# Varying a minibinder against Straboviridae glutaredoxin

The target is a glutaredoxin from Straboviridae.

Target sequence: MITIYGIPEEVGRCYSCKEAVRLCNEYGIEYKFIPVLYNTEDGFDYHRDTIISLAKLLNKQNLSIMYPQIFIDDKPVGGLSGLKSYIGDIYE

Starting binder: NMLQVVIEKAKELLEEAEKNGLSDDEYDDLASEKFNEMREIFKKNGGSERKIDKYFQIFAFLSDMGKEFFEEESKKLQ

Computed backbone of the complex, before any changes:
Amino acid sequence: MITIYGIPEEVGRCYSCKEAVRLCNEYGIEYKFIPVLYNTEDGFDYHRDTIISLAKLLNKQNLSIMYPQIFIDDKPVGGLSGLKSYIGDIYE
Amino acid sequence: NMLQVVIEKAKELLEEAEKNGLSDDEYDDLASEKFNEMREIFKKNGGSERKIDKYFQIFAFLSDMGKEFFEEESKKLQ
């Protein structure tokens, strides 16, 4: 089970978020996408409770987080390159 | 202002990453440095914790879309 905290396509152009989802679909890997930002009438805002929970999972003291943040079986692997490394280990 | 600080720091990160071909670890280290720089600036200017948290998310938004769309999106925020 892969969990992806990221910026959804309707909010912004996060290439790494989109590519992470594409790779999961390509390799038939079950995943859950957890959006961290959402659209408002005047732009976007952030899901504060979600990002605070993410910060705790990453042992961070503040919300200085880059996206995506990817977990494999509840273990953080970082961003897109961490996912690619995992996929390479499994399928290489 | 805080928005201009965020835009400048995101631009610095993207430009250095392209110029020096940063590894993912080097990129993360530089991003952390930019977060710390912004935090110090915002503290000196009396920013509330919630306002600082919002500006961190704007930084992530701009930095995570890459250089191609950076100029377009930063203009919209201004």

All structures and binding effects here are computed predictions, with no experimental measurements behind them.

1. What does A60M do to the starting design, our first baseline? The binder's Ala60, in helix 3, rests against target Tyr67. Predicted affinity is far lower with this replacement, and the variant has no reliable placement on the target. Methionine probably needs more room than this spot offers.

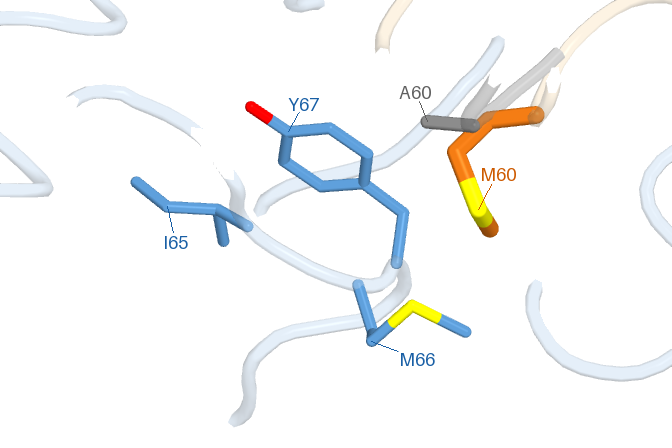
A60M beside target Ile65, Met66 and Tyr67, with the old side chain in gray, the new one in orange and target residues in blue. In every panel, a dashed line is a polar contact in that particular model; the text follows the consensus of the predictions, so the two can differ.

2. How does D24E fare? The binder's Asp24, in helix 2, touches target Ser81. The replacement is predicted to boost binding greatly and enters the baseline. Glu24 contacts target Gly79, Leu80 and Ser81, hydrogen bonding to the backbone of the latter two and to the serine side chain. An extra methylene apparently brings the carboxylate within reach of these donors.

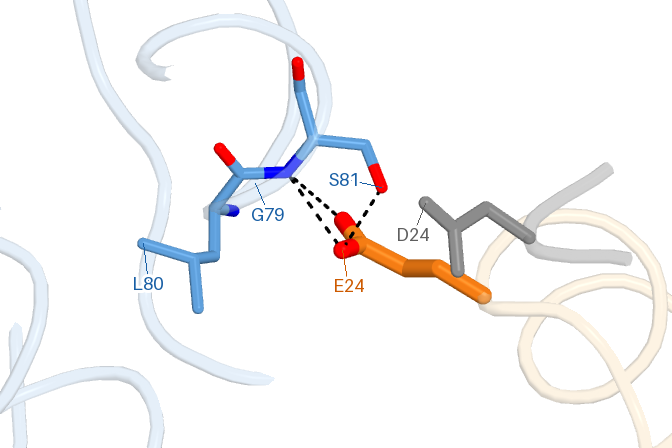
D24E beside target Gly79, Leu80 and Ser81.

3. What if E24L makes the same position hydrophobic? Binder Glu24 holds the hydrogen bonds to target Leu80 and Ser81. The calculation strongly disfavors leucine and yields no dependable complex. Its side chain cannot accept hydrogen bonds, which suggests that polar chemistry matters here along with reach.

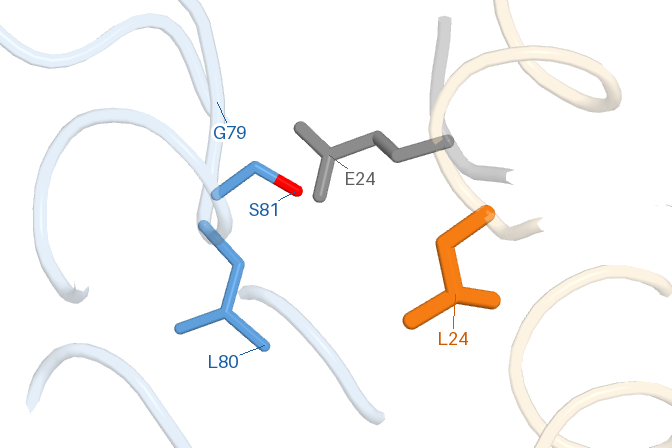
E24L, laid onto the earlier design's pose, near target Gly79, Leu80 and Ser81.

4. What comes of Y27V+D53M+D64I? In the binder, Tyr27 touches target Met66, Asp53 forms a salt bridge with target Arg48, and Asp64 hydrogen bonds to the backbone of target Tyr67. The combination ranks far worse, and its binding geometry is uncertain. Removing the salt bridge may contribute, but this trial cannot separate the replacements.

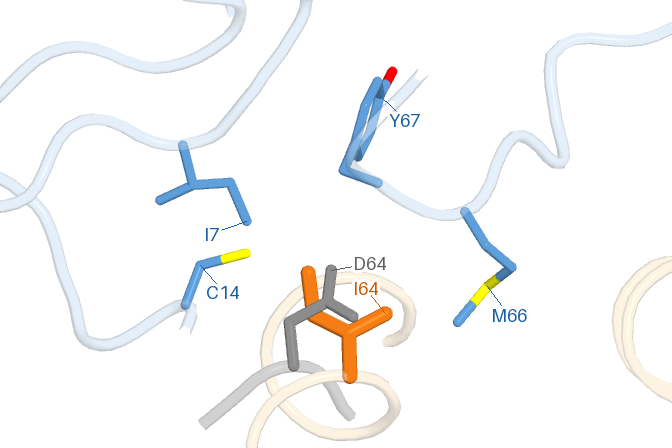
D64I among target Ile7, Cys14, Met66 and Tyr67.

5. How does the calculation treat D53Q? Binder Asp53, in helix 3, pairs with target Arg48 and leans on target Leu63. The predicted effect is strongly negative, with no trustworthy pose to inspect. Glutamine is polar but neutral and longer, so the charge or compact shape of aspartate seems important.

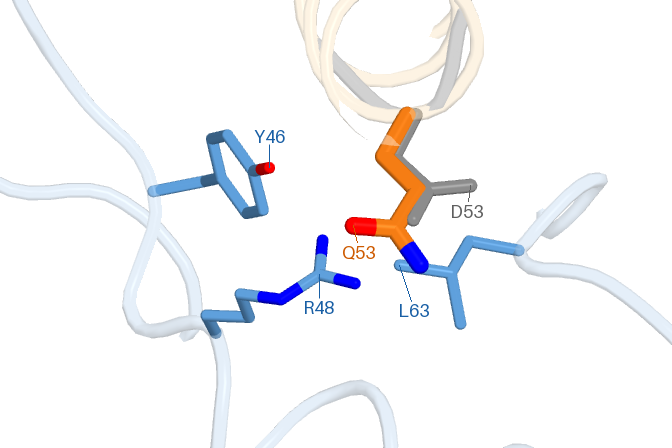
D53Q, superimposed on the earlier design's pose, with target Tyr46, Arg48 and Leu63.

6. Does L13I, in helix 1, make a difference? Binder Leu13 only grazes target Met66. Predicted affinity is much lower. Ile13 makes no lasting target contact. Elsewhere, binder Asp64 loses its bond to target Tyr67 and binder Met65 leaves target Arg13, while binder Arg39 gains a hydrogen bond to target Asn62. A beta-branched side chain might disturb the binder's own helix packing, though the contacts do not establish this.

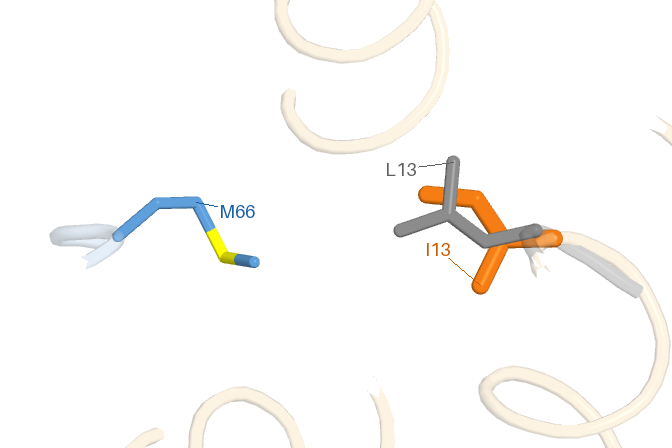
L13I near target Met66.

7. What happens with K54W? The binder's Lys54, in helix 3, lies against target Tyr46. Tryptophan is predicted to diminish binding sharply, and the model cannot settle on a docked arrangement. A rigid double ring may not fit where a flexible chain does.

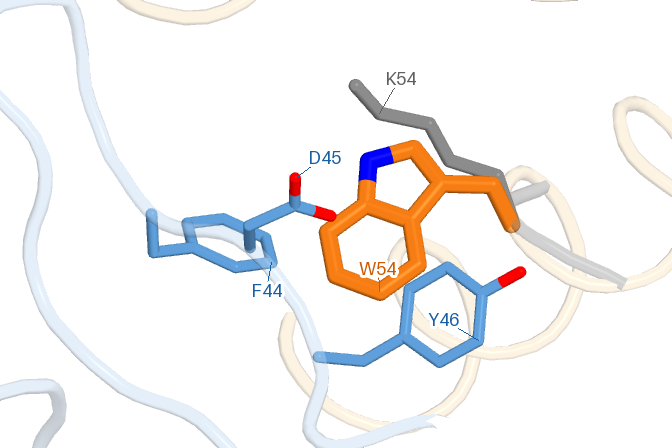
K54W, laid onto the earlier design's pose, beside target Phe44, Asp45 and Tyr46.

8. Where does E24K+A60W+M65Q rank? Binder Glu24 bonds to target Leu80 and Ser81, while binder Ala60 and Met65 touch target Tyr67 and Arg13, respectively. It ranks far worse, without a credible bound structure. Both the charge reversal at 24 and the bulk at 60 are plausible causes given earlier trials, and the glutamine's own effect cannot be read.

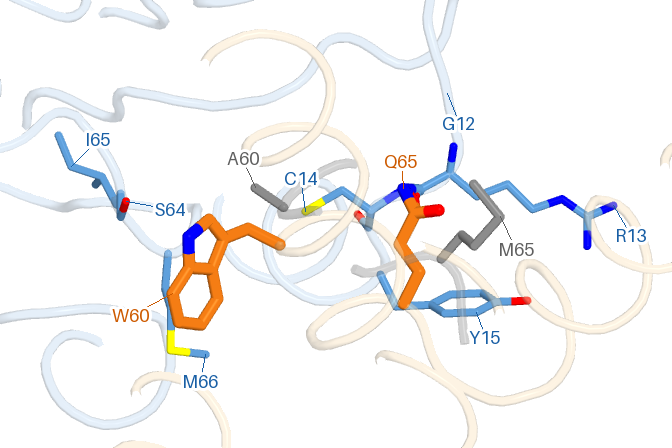
A60W+M65Q with target residues including Arg13, Cys14, Ile65 and Met66.

9. What is the effect of D64A? Binder Asp64, in helix 3, touches target Tyr67 and hydrogen bonds to its backbone. Alanine is strongly favored by the calculation and joins the baseline. Binder Ala64 and its neighbor Met65 now both sit against target Cys14. Partly burying a carboxylate may have cost more than its hydrogen bond returned.

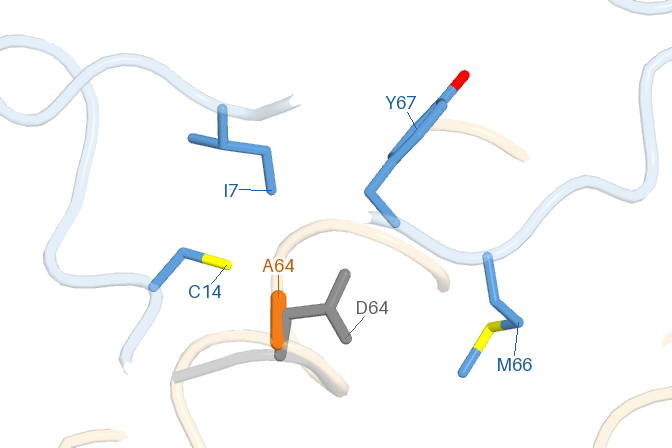
D64A among target Ile7, Cys14, Met66 and Tyr67.

10. How does D28Y+G47V+M65Q compare? Binder Asp28, in helix 2, and Gly47, in a loop, lack stable target contacts, while Met65 lies along target Gly12, Arg13 and Cys14. Predicted affinity is higher, and all three replacements carry forward. Binder Tyr28 meets target Met66 and Gly79 and hydrogen bonds to the target backbone at Tyr67 and Pro68. Binder Gln65 bonds to the backbone of target Arg13, which also gains a salt bridge with binder Glu73. Since binder Val47 stays out of contact, the other two are likelier contributors, though neither is isolated.

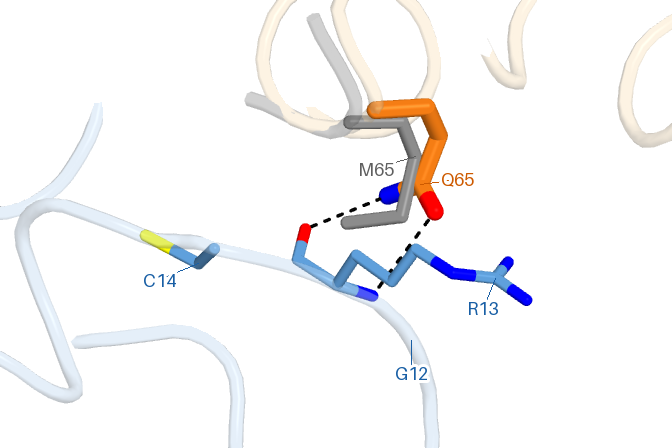
M65Q beside target Gly12, Arg13 and Cys14.

11. What follows from N20Y+Y27Q+F69G? Binder Asn20, in helix 1, has no regular target partner, Tyr27 touches target Met66, and Phe69, in helix 4, rests on target Arg13. Predicted affinity is about the same, so the baseline stands. Both ring contacts fade, and Tyr20 adds none. Binder Glu72 takes over the salt bridge from Glu73, and binder Asp25 bonds to target Ser81, which may offset the losses.

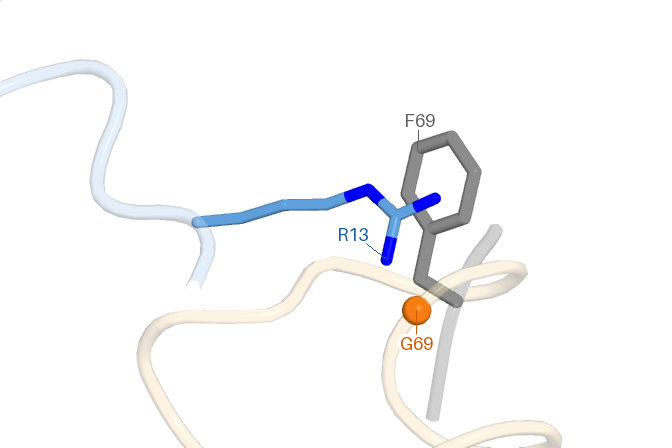
F69G next to target Arg13.

12. What does F35L+F61L+Q65E do? Binder Phe35, in helix 2, covers target Ser64, Ile65 and Met66. In helix 3, Phe61 meets target Val11, Leu37 and Phe44, and Gln65 bonds to target Arg13. The set is heavily disfavored by the calculation. Binder Leu35 keeps only target Ser64, Leu61 trades target Val11 for Ile7, and Glu65 moves its backbone bond to target Tyr15. Reduced aromatic packing is one possible cause.

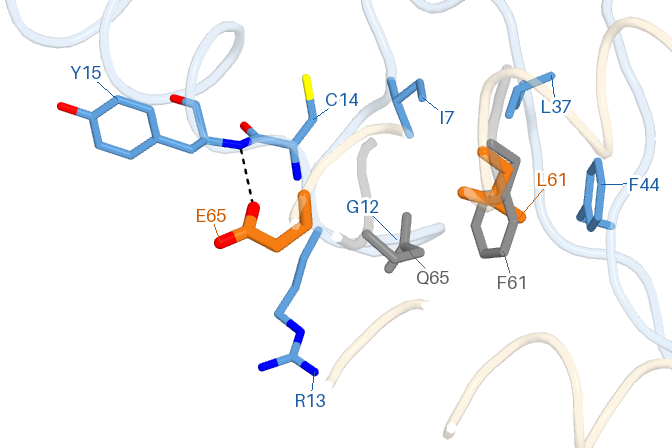
F61L+Q65E with target residues including Ile7, Arg13, Tyr15, Leu37 and Phe44.

13. How does the design respond to D25S+R50K+Q57Y? Binder Asp25 brushes target Ser81, and binder Arg50 lies against the like-charged target Arg48. Binder Gln57 touches target Tyr46 and Ile51 and hydrogen bonds to target Tyr67 and the Leu63 backbone. The predicted effect is negative. Tyr57 bonds instead to target Asp45 and the Phe44 backbone, while the other new residues make little or no contact. Losing the glutamine's bonds may outweigh any relief from charge repulsion.

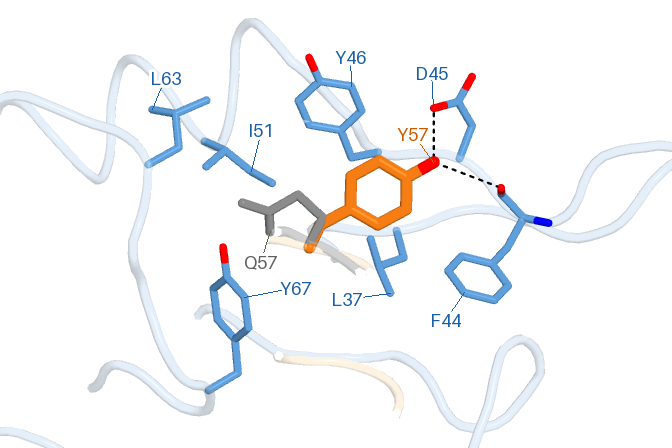
Q57Y with target residues including Phe44, Asp45, Tyr46, Leu63 and Tyr67.

14. What about F35K+F56W+F61Y? Binder Phe35 spans target Ser64 to Met66, Phe56 touches target Leu63 and Ser64, and Phe61 meets target Val11, Leu37 and Phe44. This variant ranks worse. The new rings keep the same partners, and Lys35 hydrogen bonds to target Ser64 but leaves target Ile65. Binder Tyr28 also loses its bonds to the target backbone, so the cost may partly lie beyond the replaced residues.

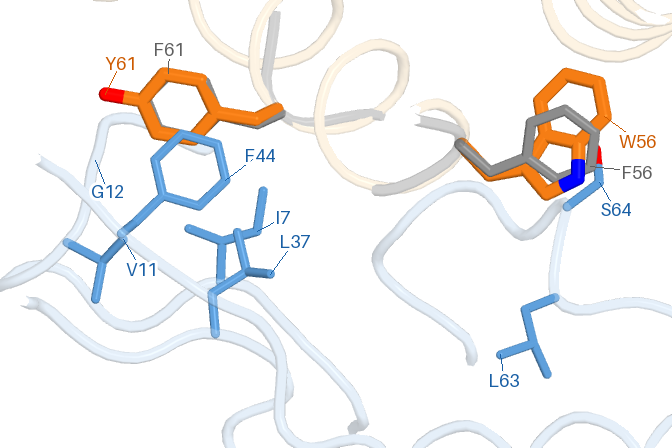
F61Y+F56W with target residues including Val11, Leu37, Phe44, Leu63 and Ser64.

15. Does adding a hydroxyl through A64S matter? Binder Ala64 sits against target Cys14. The predicted effect is roughly neutral, and alanine stays in the baseline. Serine keeps that contact and adds a hydrogen bond to the backbone of target Arg13, perhaps just repaying the cost of taking its hydroxyl out of water.

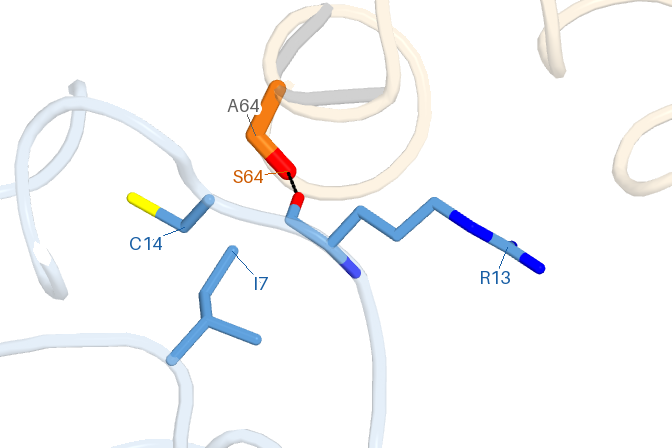
A64S near target Ile7, Arg13 and Cys14.

16. What do the rings of E24Y+R50W+Q57F bring? Binder Glu24 bonds to target Leu80 and Ser81, Arg50 touches target Arg48, and Gln57 bonds to target Leu63 and Tyr67. Together they are predicted to diminish binding greatly. Tyr24 and Trp50 only skim the target, while Phe57 lies against target Leu37, Tyr46, Ile51 and Tyr67. That packing probably cannot make up for the missing hydrogen bonds.

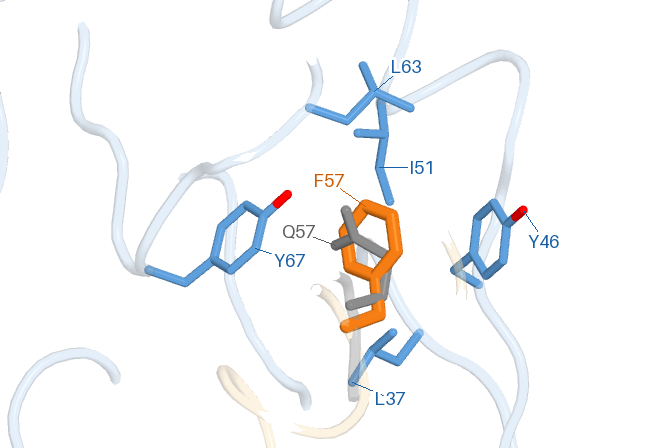
Q57F among target Leu37, Tyr46, Ile51, Leu63 and Tyr67.

17. How does F61I fare by itself? Binder Phe61 occupies the hydrophobic patch of target Val11, Leu37 and Phe44. Predicted affinity is far lower. Isoleucine keeps those partners and adds target Ile7, while binder Gln65 loses its bond to target Arg13. The contacts alone hardly explain so large a drop, but a flat ring may fill the patch better than a branched chain.

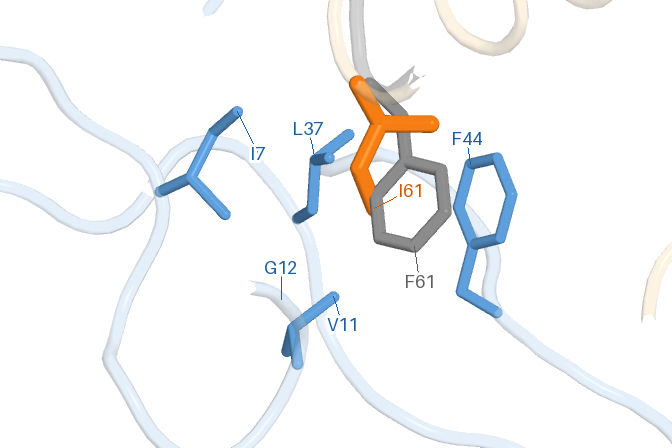
F61I among target Ile7, Val11, Gly12, Leu37 and Phe44.

18. Where does F61Y+S63T+F69G land? Binder Phe61 sits in that same patch, Ser63 touches target Met66, and Phe69 touches target Arg13. It ranks about level with the baseline, which is kept. Tyr61 preserves the ring's contacts, while binder Thr63 and Gly69 scarcely reach their partners. This suggests that tyrosine is tolerated at 61, although opposing effects could cancel.

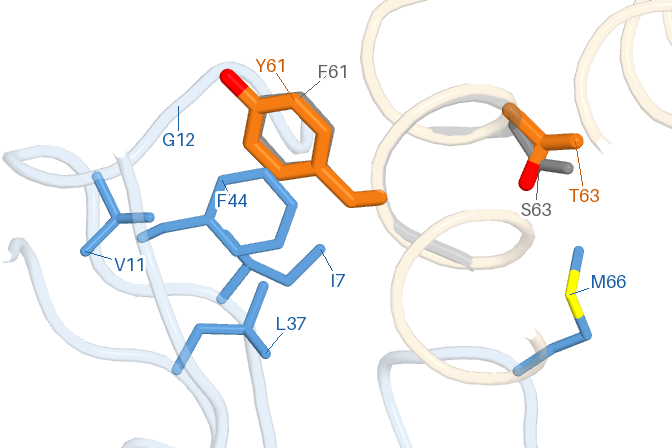
F61Y+S63T with target residues including Val11, Leu37, Phe44 and Met66.

19. What results from F59M+F61A+E73M? Binder Phe59 rests on target Met66, Phe61 meets target Val11, Leu37 and Phe44, and Glu73 pairs with target Arg13. The calculation strongly disfavors the set. Neither methionine holds a target contact, and Ala61 makes only glancing ones. Lost aromatic packing is a likely cause, possibly along with the salt bridge.

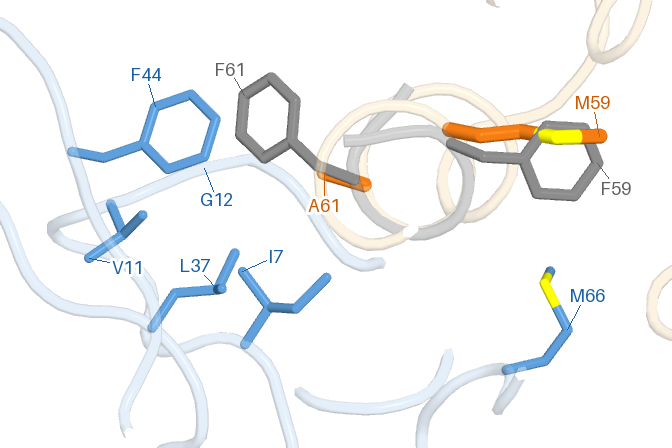
F61A+F59M with target residues including Val11, Leu37, Phe44 and Met66.

The best design overall is the baseline from trial 10, D24E+D28Y+G47V+D64A+M65Q, whose predicted affinity is far higher than that of the start.

Final binder: NMLQVVIEKAKELLEEAEKNGLSEDEYYDLASEKFNEMREIFKKNGVSERKIDKYFQIFAFLSAQGKEFFEEESKKLQ

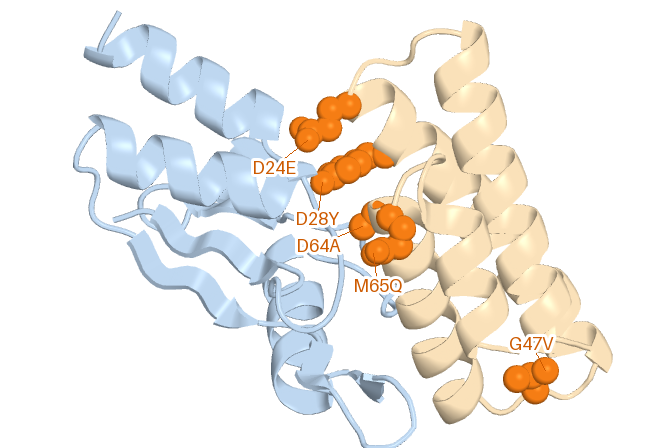
The whole final complex, with the target in pale blue, the binder in pale orange and side chains that differ from the start as orange spheres.

The predictions favor a binder that meets this target mainly through helices 2 and 3. Single replacements give the clearest guidance. Binder position 24 suits glutamate, which reaches target Leu80 and Ser81, and position 53 suits aspartate opposite target Arg48. Small side chains are favored at 60, where alanine meets target Tyr67, and at 64, where uncharged alanine or serine meets target Cys14. Position 61 suits phenylalanine, or possibly tyrosine, against target Val11, Leu37 and Phe44.

With less certainty, combined replacements support the binder's Tyr28, Phe35 and Phe59 around target Met66, and hydrogen-bonding glutamines at binder positions 57 and 65. The binder's Tyr27 and Phe69 appear more dispensable.

On the binder, the predictions argue against bulk at 60, tryptophan at 54, aspartate at 64, aliphatic side chains at 61 and removal of the carboxylates at 24 or 53. They also favor keeping leucine over isoleucine at 13, even though that position lies at the very edge of the interface.